Designing a nanobody against a tRNA sulfurtransferase

The site on this euryarchaeal tRNA s(4)U8 sulfurtransferase mixes bulky aromatic side chains with acidic and basic ones. A binder has to cover the oily surfaces without leaving the neighbouring charges short of water or polar partners.

Target sequence: MFWAHIKLFKSILIPFIMEQMKEFLLVTTPTARQFDGIWEVEWALEGEIFEIKKTKFKGVLLVKCKNAKKAANMLRDYETSAIHRVLPFDRYINTDMNLITVEATDVALPKIFKSDTFAVRCKKRGKANFKSQDIEREIGAKIVEATGAKVNLEDPDIKVIIQVIDKKTGISVLKREEIIRKDVLEEDADSF

Starting nanobody: EVQLVESGGGLVQPGGSLRLSCAASDYTLSDFPVGWYRQAPGKGREFVAAILTGGITYYADSVKGRFTISRDNSKNTVYLQMNSLRAEDTAVYYCAAPGDSYGDEEYWGQGTQVTVSS

Predicted structure:
Amino acid sequence: MFWAHIKLFKSILIPFIMEQMKEFLLVTTPTARQFDGIWEVEWALEGEIFEIKKTKFKGVLLVKCKNAKKAANMLRDYETSAIHRVLPFDRYINTDMNLITVEATDVALPKIFKSDTFAVRCKKRGKANFKSQDIEREIGAKIVEATGAKVNLEDPDIKVIIQVIDKKTGISVLKREEIIRKDVLEEDADSF
Amino acid sequence: EVQLVESGGGLVQPGGSLRLSCAASDYTLSDFPVGWYRQAPGKGREFVAAILTGGITYYADSVKGRFTISRDNSKNTVYLQMNSLRAEDTAVYYCAAPGDSYGDEEYWGQGTQVTVSS
């Protein structure tokens, strides 16, 4: 009776909790400090429902959660030493150049207006059969055609960020102030 | 088999000091972050201190300035130096380290009792 009750409760609760976690964010670390970064994410997100997934690329972590932007801001505000980037995804899809182009354009159109400047950036990890530059140009052309917004590669108002992680791709369309870059710190009282 | 073994606990008067040790077997502590946690009777486990692979340290607010975490790689051991001990520091102290493969659970020691009696 007691064991059957506990087992049933866990099996019902766990699938329900997993169904609520539909968003992802990317966290990057130095290769040698991946576990440091994992612990820093766990501390920063204490009290939240999340799951950290190591990818096959060392120092590239995915965090599955309920609200990727909220989690990213919590990480922004938390003092860390082993985290480079925190990037909430608007979309997390199968890696396919045509699908990525459609989904990135769909996310970008309601966010990029004629008076904005933008840039498309693609980081490709793995065996995907396309060049980063080709997908950057294709998405850029579609956004210009649809919005009239201008490209600014050096200091855009909005970045369309494509993270190809082997068979899966994350897409983020972020304002300049939404982009999170953190300092990787070394232990050394004299250096800080 | 990976094992973490805590030692150095005991009975101490308020204001006293203890040094806890966490020794590892089949696990290279220098490649991973290592943390200390504690659990008082009737309470959940709480974070105390951690040392990251790069040597950066973190402390709970309740122990900052009193406790120091350190690592001796030649002995594959992490220490917690506890100074200015208070009654509220009374707990079982555990060291923890991450699993070294994807999907592995964290490793925990059996714990060492620290009792601060007034």

Numbering runs sequentially along each chain, with no antibody scheme. All structures and binding outcomes here are computational estimates, and none has been measured. Each step makes substitutions in the binder and is compared with the template, the best design so far.

Step 1. Binder P33 in CDR1 rests against target F35 and W39, and the backbone of S101 in CDR3 hydrogen-bonds to target K54. What do P33M and S101G do?

Prediction: The pair is very harmful, and the model cannot place the binder reliably. Both substitutions add backbone freedom, which may unsettle the loops.

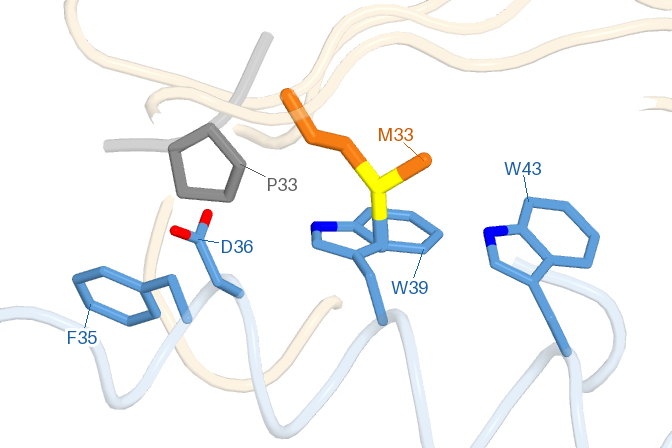
P33M near target F35 and W39, with the old side chain gray, the new one orange and target residues blue. Dashes in these pictures mark polar contacts in a single prediction; the discussion ignores those that don't recur across predictions.

Step 2. Binder F32 in CDR1 contacts target F35, while P98 in CDR3 lies against target F35 and W39. How do F32I and P98I fare?

Prediction: They rank far worse, with no dependable binding arrangement. Isoleucine is hydrophobic too, so ring shape or proline's rigidity may matter, though either substitution could be responsible.

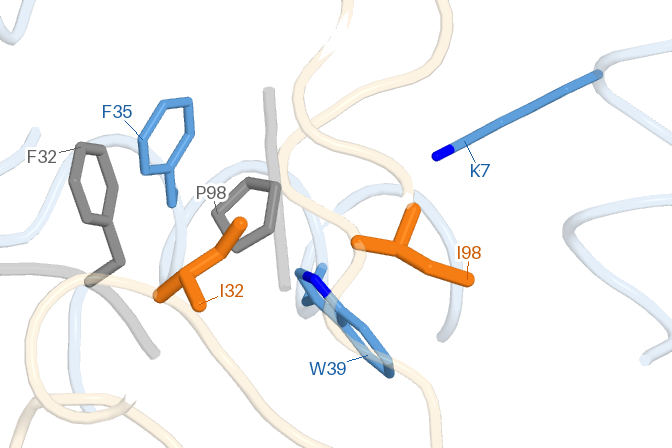
P98I and F32I beside target K7, F35 and W39.

Step 3. Binder Y102 in CDR3 only grazes target K54. What follows from removing its hydroxyl with Y102F?

Prediction: The substitution is harmless but brings no real gain, so the template stays. F102 reaches target I38, I52, K53, K54 and L61, which shows that broader contact need not improve the ranking.

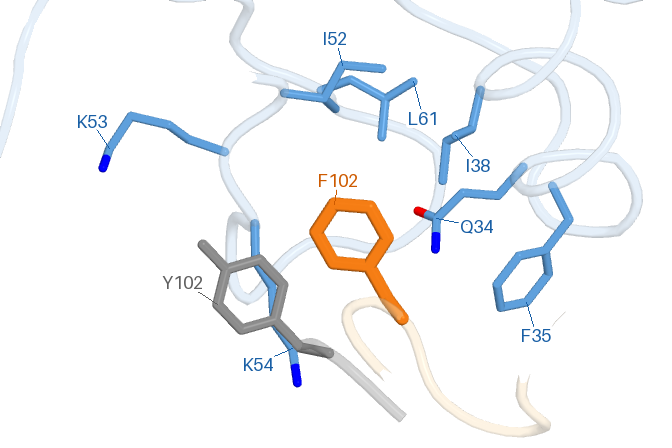
Y102F with target I38, I52, K53, K54 and L61.

Step 4. What if the same Y102, at the edge of target K54, shrinks through Y102V?

Prediction: The modelled interaction gets stronger, and this becomes the template. V102 nestles against target Q34, F35, I38 and K54. A compact, branched side chain probably fits beside this helix better than either aromatic ring.

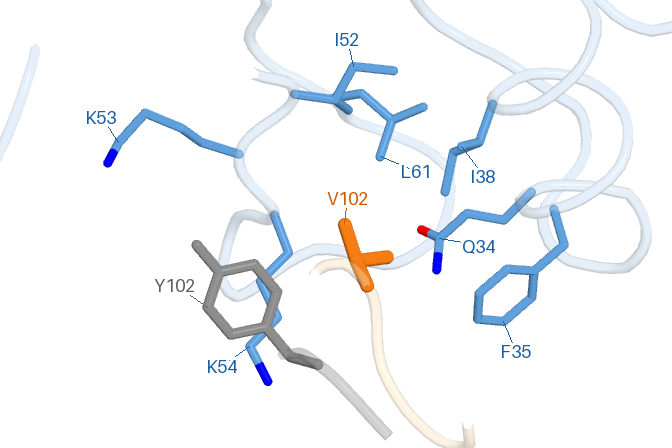
Y102V among target Q34, F35, I38 and K54.

Step 5. Binder Y58 in CDR2 hydrogen-bonds to target E40 and leans on target W43, while A97 in CDR3 brushes target W39. What comes of Y58N with A97L?

Prediction: This ranks worse and is dropped. N58 still meets target W43 but loses the hydrogen bond, perhaps because it is too short, and L97 gains nothing. The binder shifts: its D100 backbone bonds to target K54, and its V102 trades target F35 and I38 for K53.

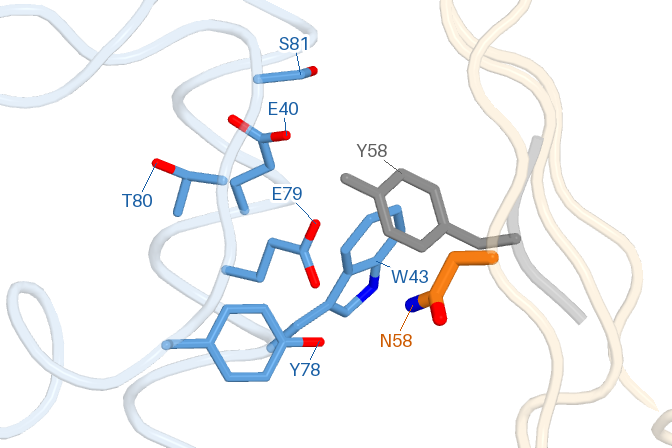
Y58N near target E40, W43 and Y78.

Step 6. Binder P33 sits against target F35 and W39, and I56 in CDR2 against target L185 and E187. What is the effect of P33L and I56A?

Prediction: The pair is highly damaging and leaves the binder's position uncertain. This echoes step 1 and suggests that P33 matters, although trimming I56 may contribute.

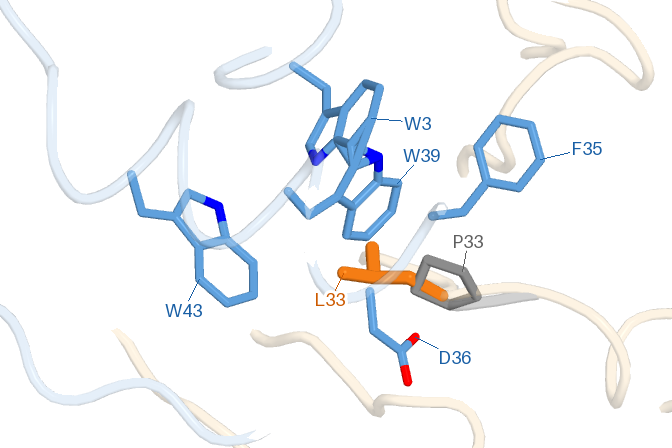
P33L, laid onto the earlier design's pose, beside target F35 and W39.

Step 7. In CDR1, binder F32 contacts target F35, and G35 just skims target W39. How do F32Q and G35E compare with the template?

Prediction: The modelled interaction gets weaker. E35 hydrogen-bonds to target W39, but Q32 has only slight contact with target F35 and D36. Binder F47, L52 and Y58 gain contact with target W39 as P33 loses it, and binder A50 and L52 leave target W43. The new bond apparently cannot repay the disturbed packing.

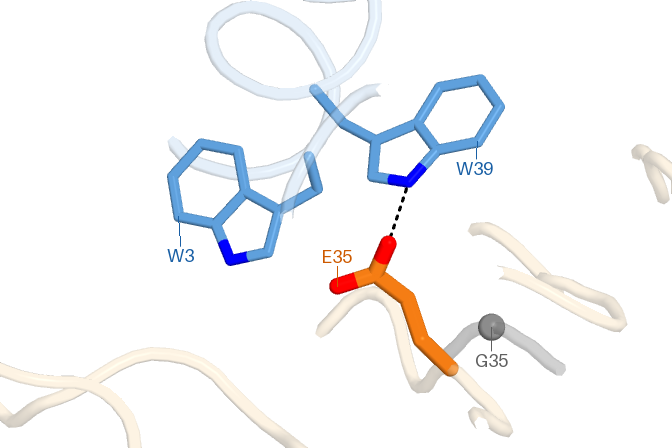
G35E beside target W3 and W39.

Step 8. In CDR2, binder G54 lightly brushes target R33, D36, E187 and D188, while Y58 bonds to target E40 and rests on target W43. What do G54T and Y58R do?

Prediction: Together they are advantageous, and both enter the template. T54 lies against target R33 and hydrogen-bonds to it. R58 keeps target W43 and bonds to target Y78 in place of E40. Arginine's long chain and polar tip plausibly suit these aromatic residues, but neither substitution can be credited alone.

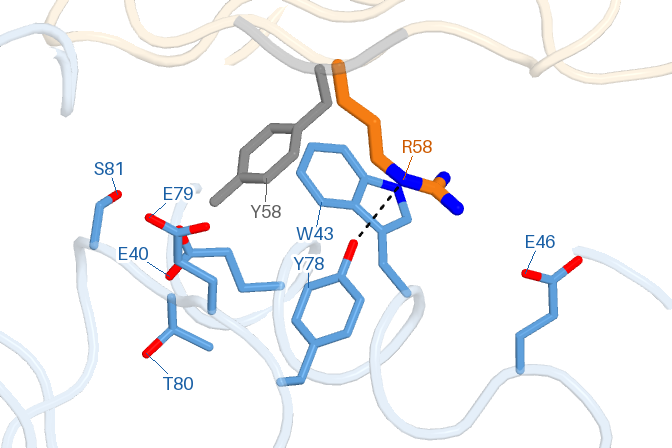
Y58R with target E40, W43 and Y78.

Step 9. Binder A50 in CDR2 touches target W39 and W43, whereas E105 in CDR3 has no lasting partner. What happens with A50W and E105S?

Prediction: They are tolerated, without displacing the template. W50 meets target W39, but both it and binder L52 lose target W43, and S105 stays free. The larger ring seems to exchange packing more than add it.

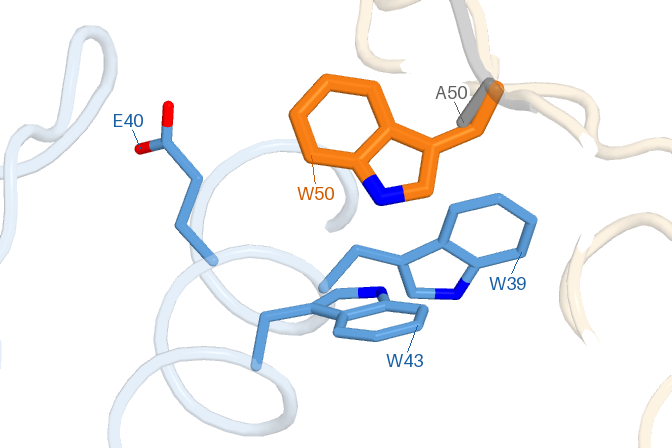
A50W beside target W39, E40 and W43.

Step 10. Binder G55 in CDR2 has no regular target contact, and E106 in CDR3 lies near the similarly charged target E42. How do G55L and E106I fare?

Prediction: The pair is harmful. Neither new side chain finds a steady partner, and binder framework residue R45 loses target W3. Removing a likely repulsion ought to help, so the contacts explain little. Glycine's flexibility may be useful in this loop.

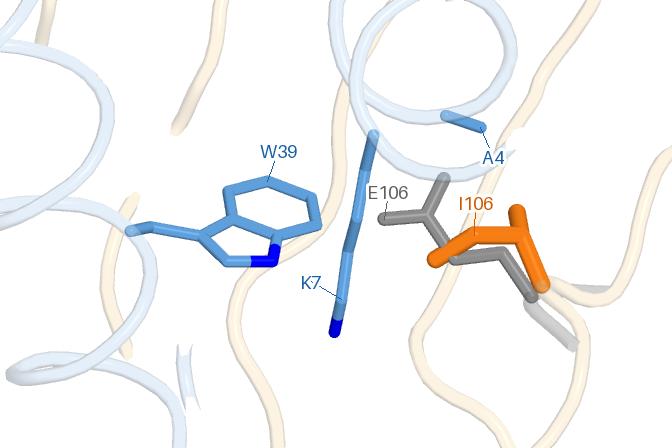
E106I near target A4, K7 and W39.

Step 11. Binder T53 in CDR2 sits against target D36, hydrogen-bonding through both backbone and side chain, and P98 contacts target F35 and W39. What follows from T53N and P98W?

Prediction: The design ranks far worse, and no trustworthy complex emerges. Tryptophan may crowd the target's rings, or asparagine may fit the aspartate poorly.

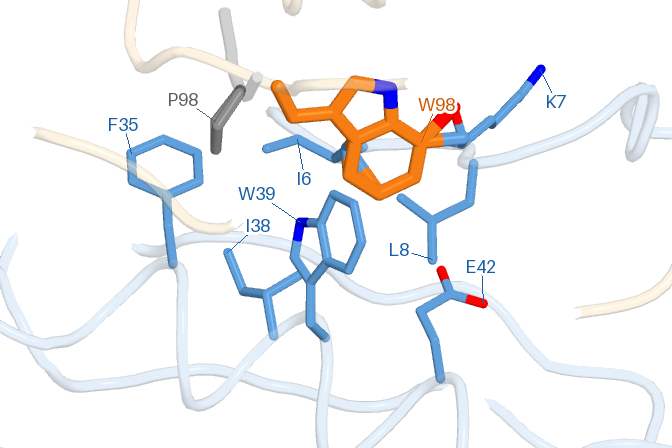
P98W among target F35, I38, W39 and E42.

Step 12. In CDR3, binder G99 grazes target F35, and G103 makes no persistent contact. What does adding charges with G99R and G103D do?

Prediction: The modelled interaction is about unchanged, so the template stays. R99 only skims target F35 and K54, and D103 remains unpartnered. Binder D100 gains target F35 and the S101 backbone bonds to target K54, while binder V102 loses target Q34 and F35, and R45 loses target W3. These shifts may cancel out.

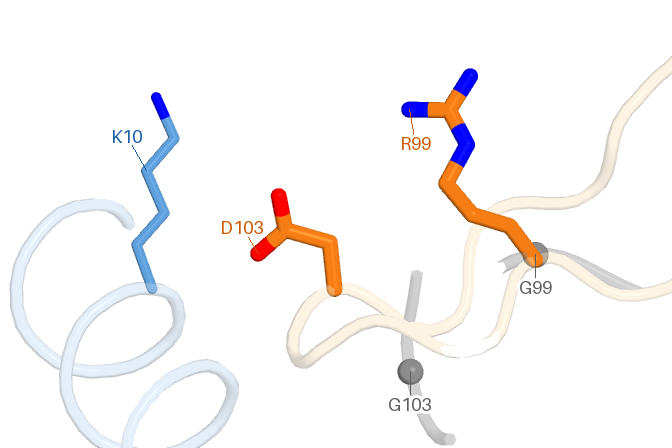
G99R and G103D with target K10.

Step 13. Binder R58 contacts target W43 and bonds to target Y78, while V102 touches target Q34, F35, I38, K54 and L61. What is the result of R58F and V102Y?

Prediction: The modelled interaction gets much weaker, and the binder shifts. F58 keeps target W43 but cannot hydrogen-bond through its side chain, and Y102 retains only target K54. The binder's S101 backbone bonds to that lysine, and its R45 leaves target W3. Step 4 suggests that losing valine accounts for part of the drop.

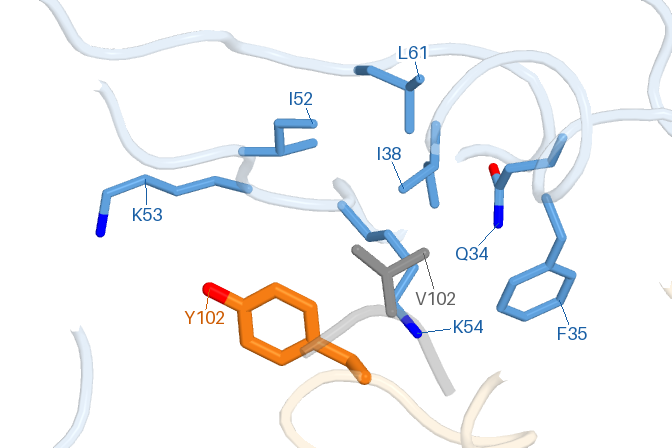
V102Y with target Q34, F35, I38, K54 and L61.

Step 14. Binder T53 holds target D36 through backbone and side-chain hydrogen bonds. What does T53A do alone?

Prediction: It is damaging. The backbone bond survives, but the side-chain bond and packing disappear, as does binder R45's contact with target W3. Threonine's hydroxyl is probably a valuable donor to the carboxylate.

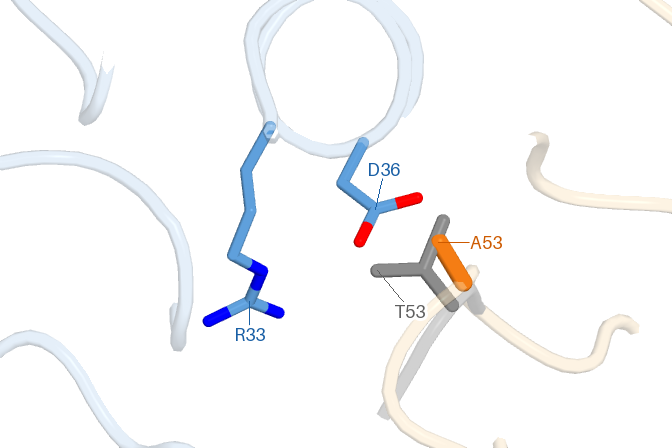
T53A beside target R33 and D36.

Step 15. Binder F32 rests on target F35, which D100 in CDR3 only brushes. How do F32Y and D100E rank?

Prediction: They rank about level and are not adopted. Y32 keeps the aromatic contact and E100 stays marginal, as their similar chemistry would suggest. Binder R45 again loses target W3, so that contact appears dispensable.

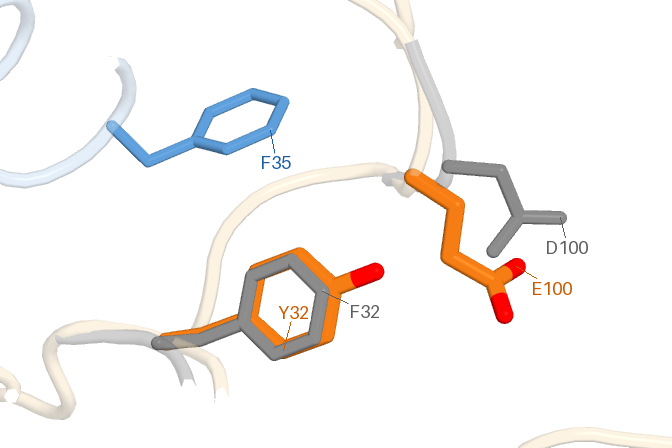
F32Y and D100E around target F35.

Step 16. Binder R58 engages target W43 and Y78, while S101 lightly touches target F35 and K54. What do R58H and S101A do?

Prediction: The pair is harmless, and the template stands. H58 preserves both the packing and the hydrogen bond, suggesting that arginine's full positive charge is not essential. A101 merely grazes target F35, and binder R45 leaves target W3.

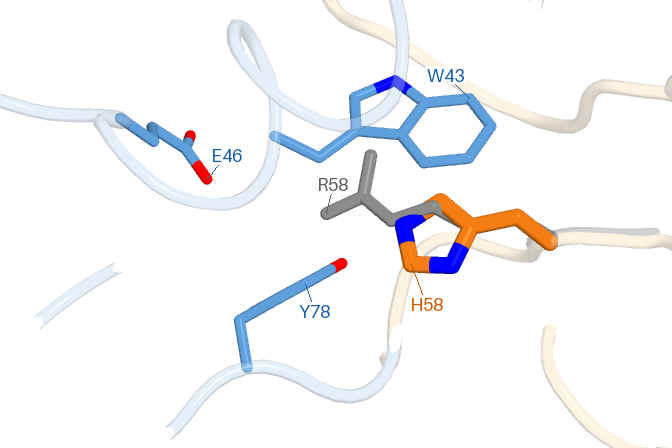
R58H with target W43, E46 and Y78.

The best design carries G54T, Y58R and Y102V. It ranks far better than the start, and its interface is predicted with confidence.

Final nanobody: EVQLVESGGGLVQPGGSLRLSCAASDYTLSDFPVGWYRQAPGKGREFVAAILTTGITRYADSVKGRFTISRDNSKNTVYLQMNSLRAEDTAVYYCAAPGDSVGDEEYWGQGTQVTVSS

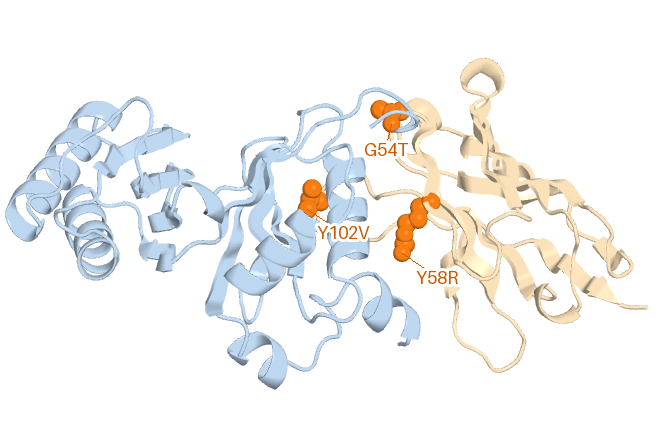
The final complex, with the target pale blue, the binder pale orange and side chains that differ from the start as orange spheres.

The predictions favor a binder that covers target F35, W39 and W43 closely and supplies hydrogen bonds around them. That means an aromatic ring at binder position 32 and prolines at 33 and 98, although these were only changed in pairs. Binder A50 and L52 complete the cover, with framework Y37 and W108 meeting target K7.

The clearest preferences are compact valine at binder position 102, against target Q34, F35 and I38, and threonine at 53, bonding to target D36. The predictions also favor binder T54 beside target R33, together with arginine or histidine at 58 to lie on target W43 and bond to target Y78. They argue against replacing the prolines, restoring tyrosine at 102, removing the hydroxyl at 53, or adding hydrophobic side chains where they find no partner.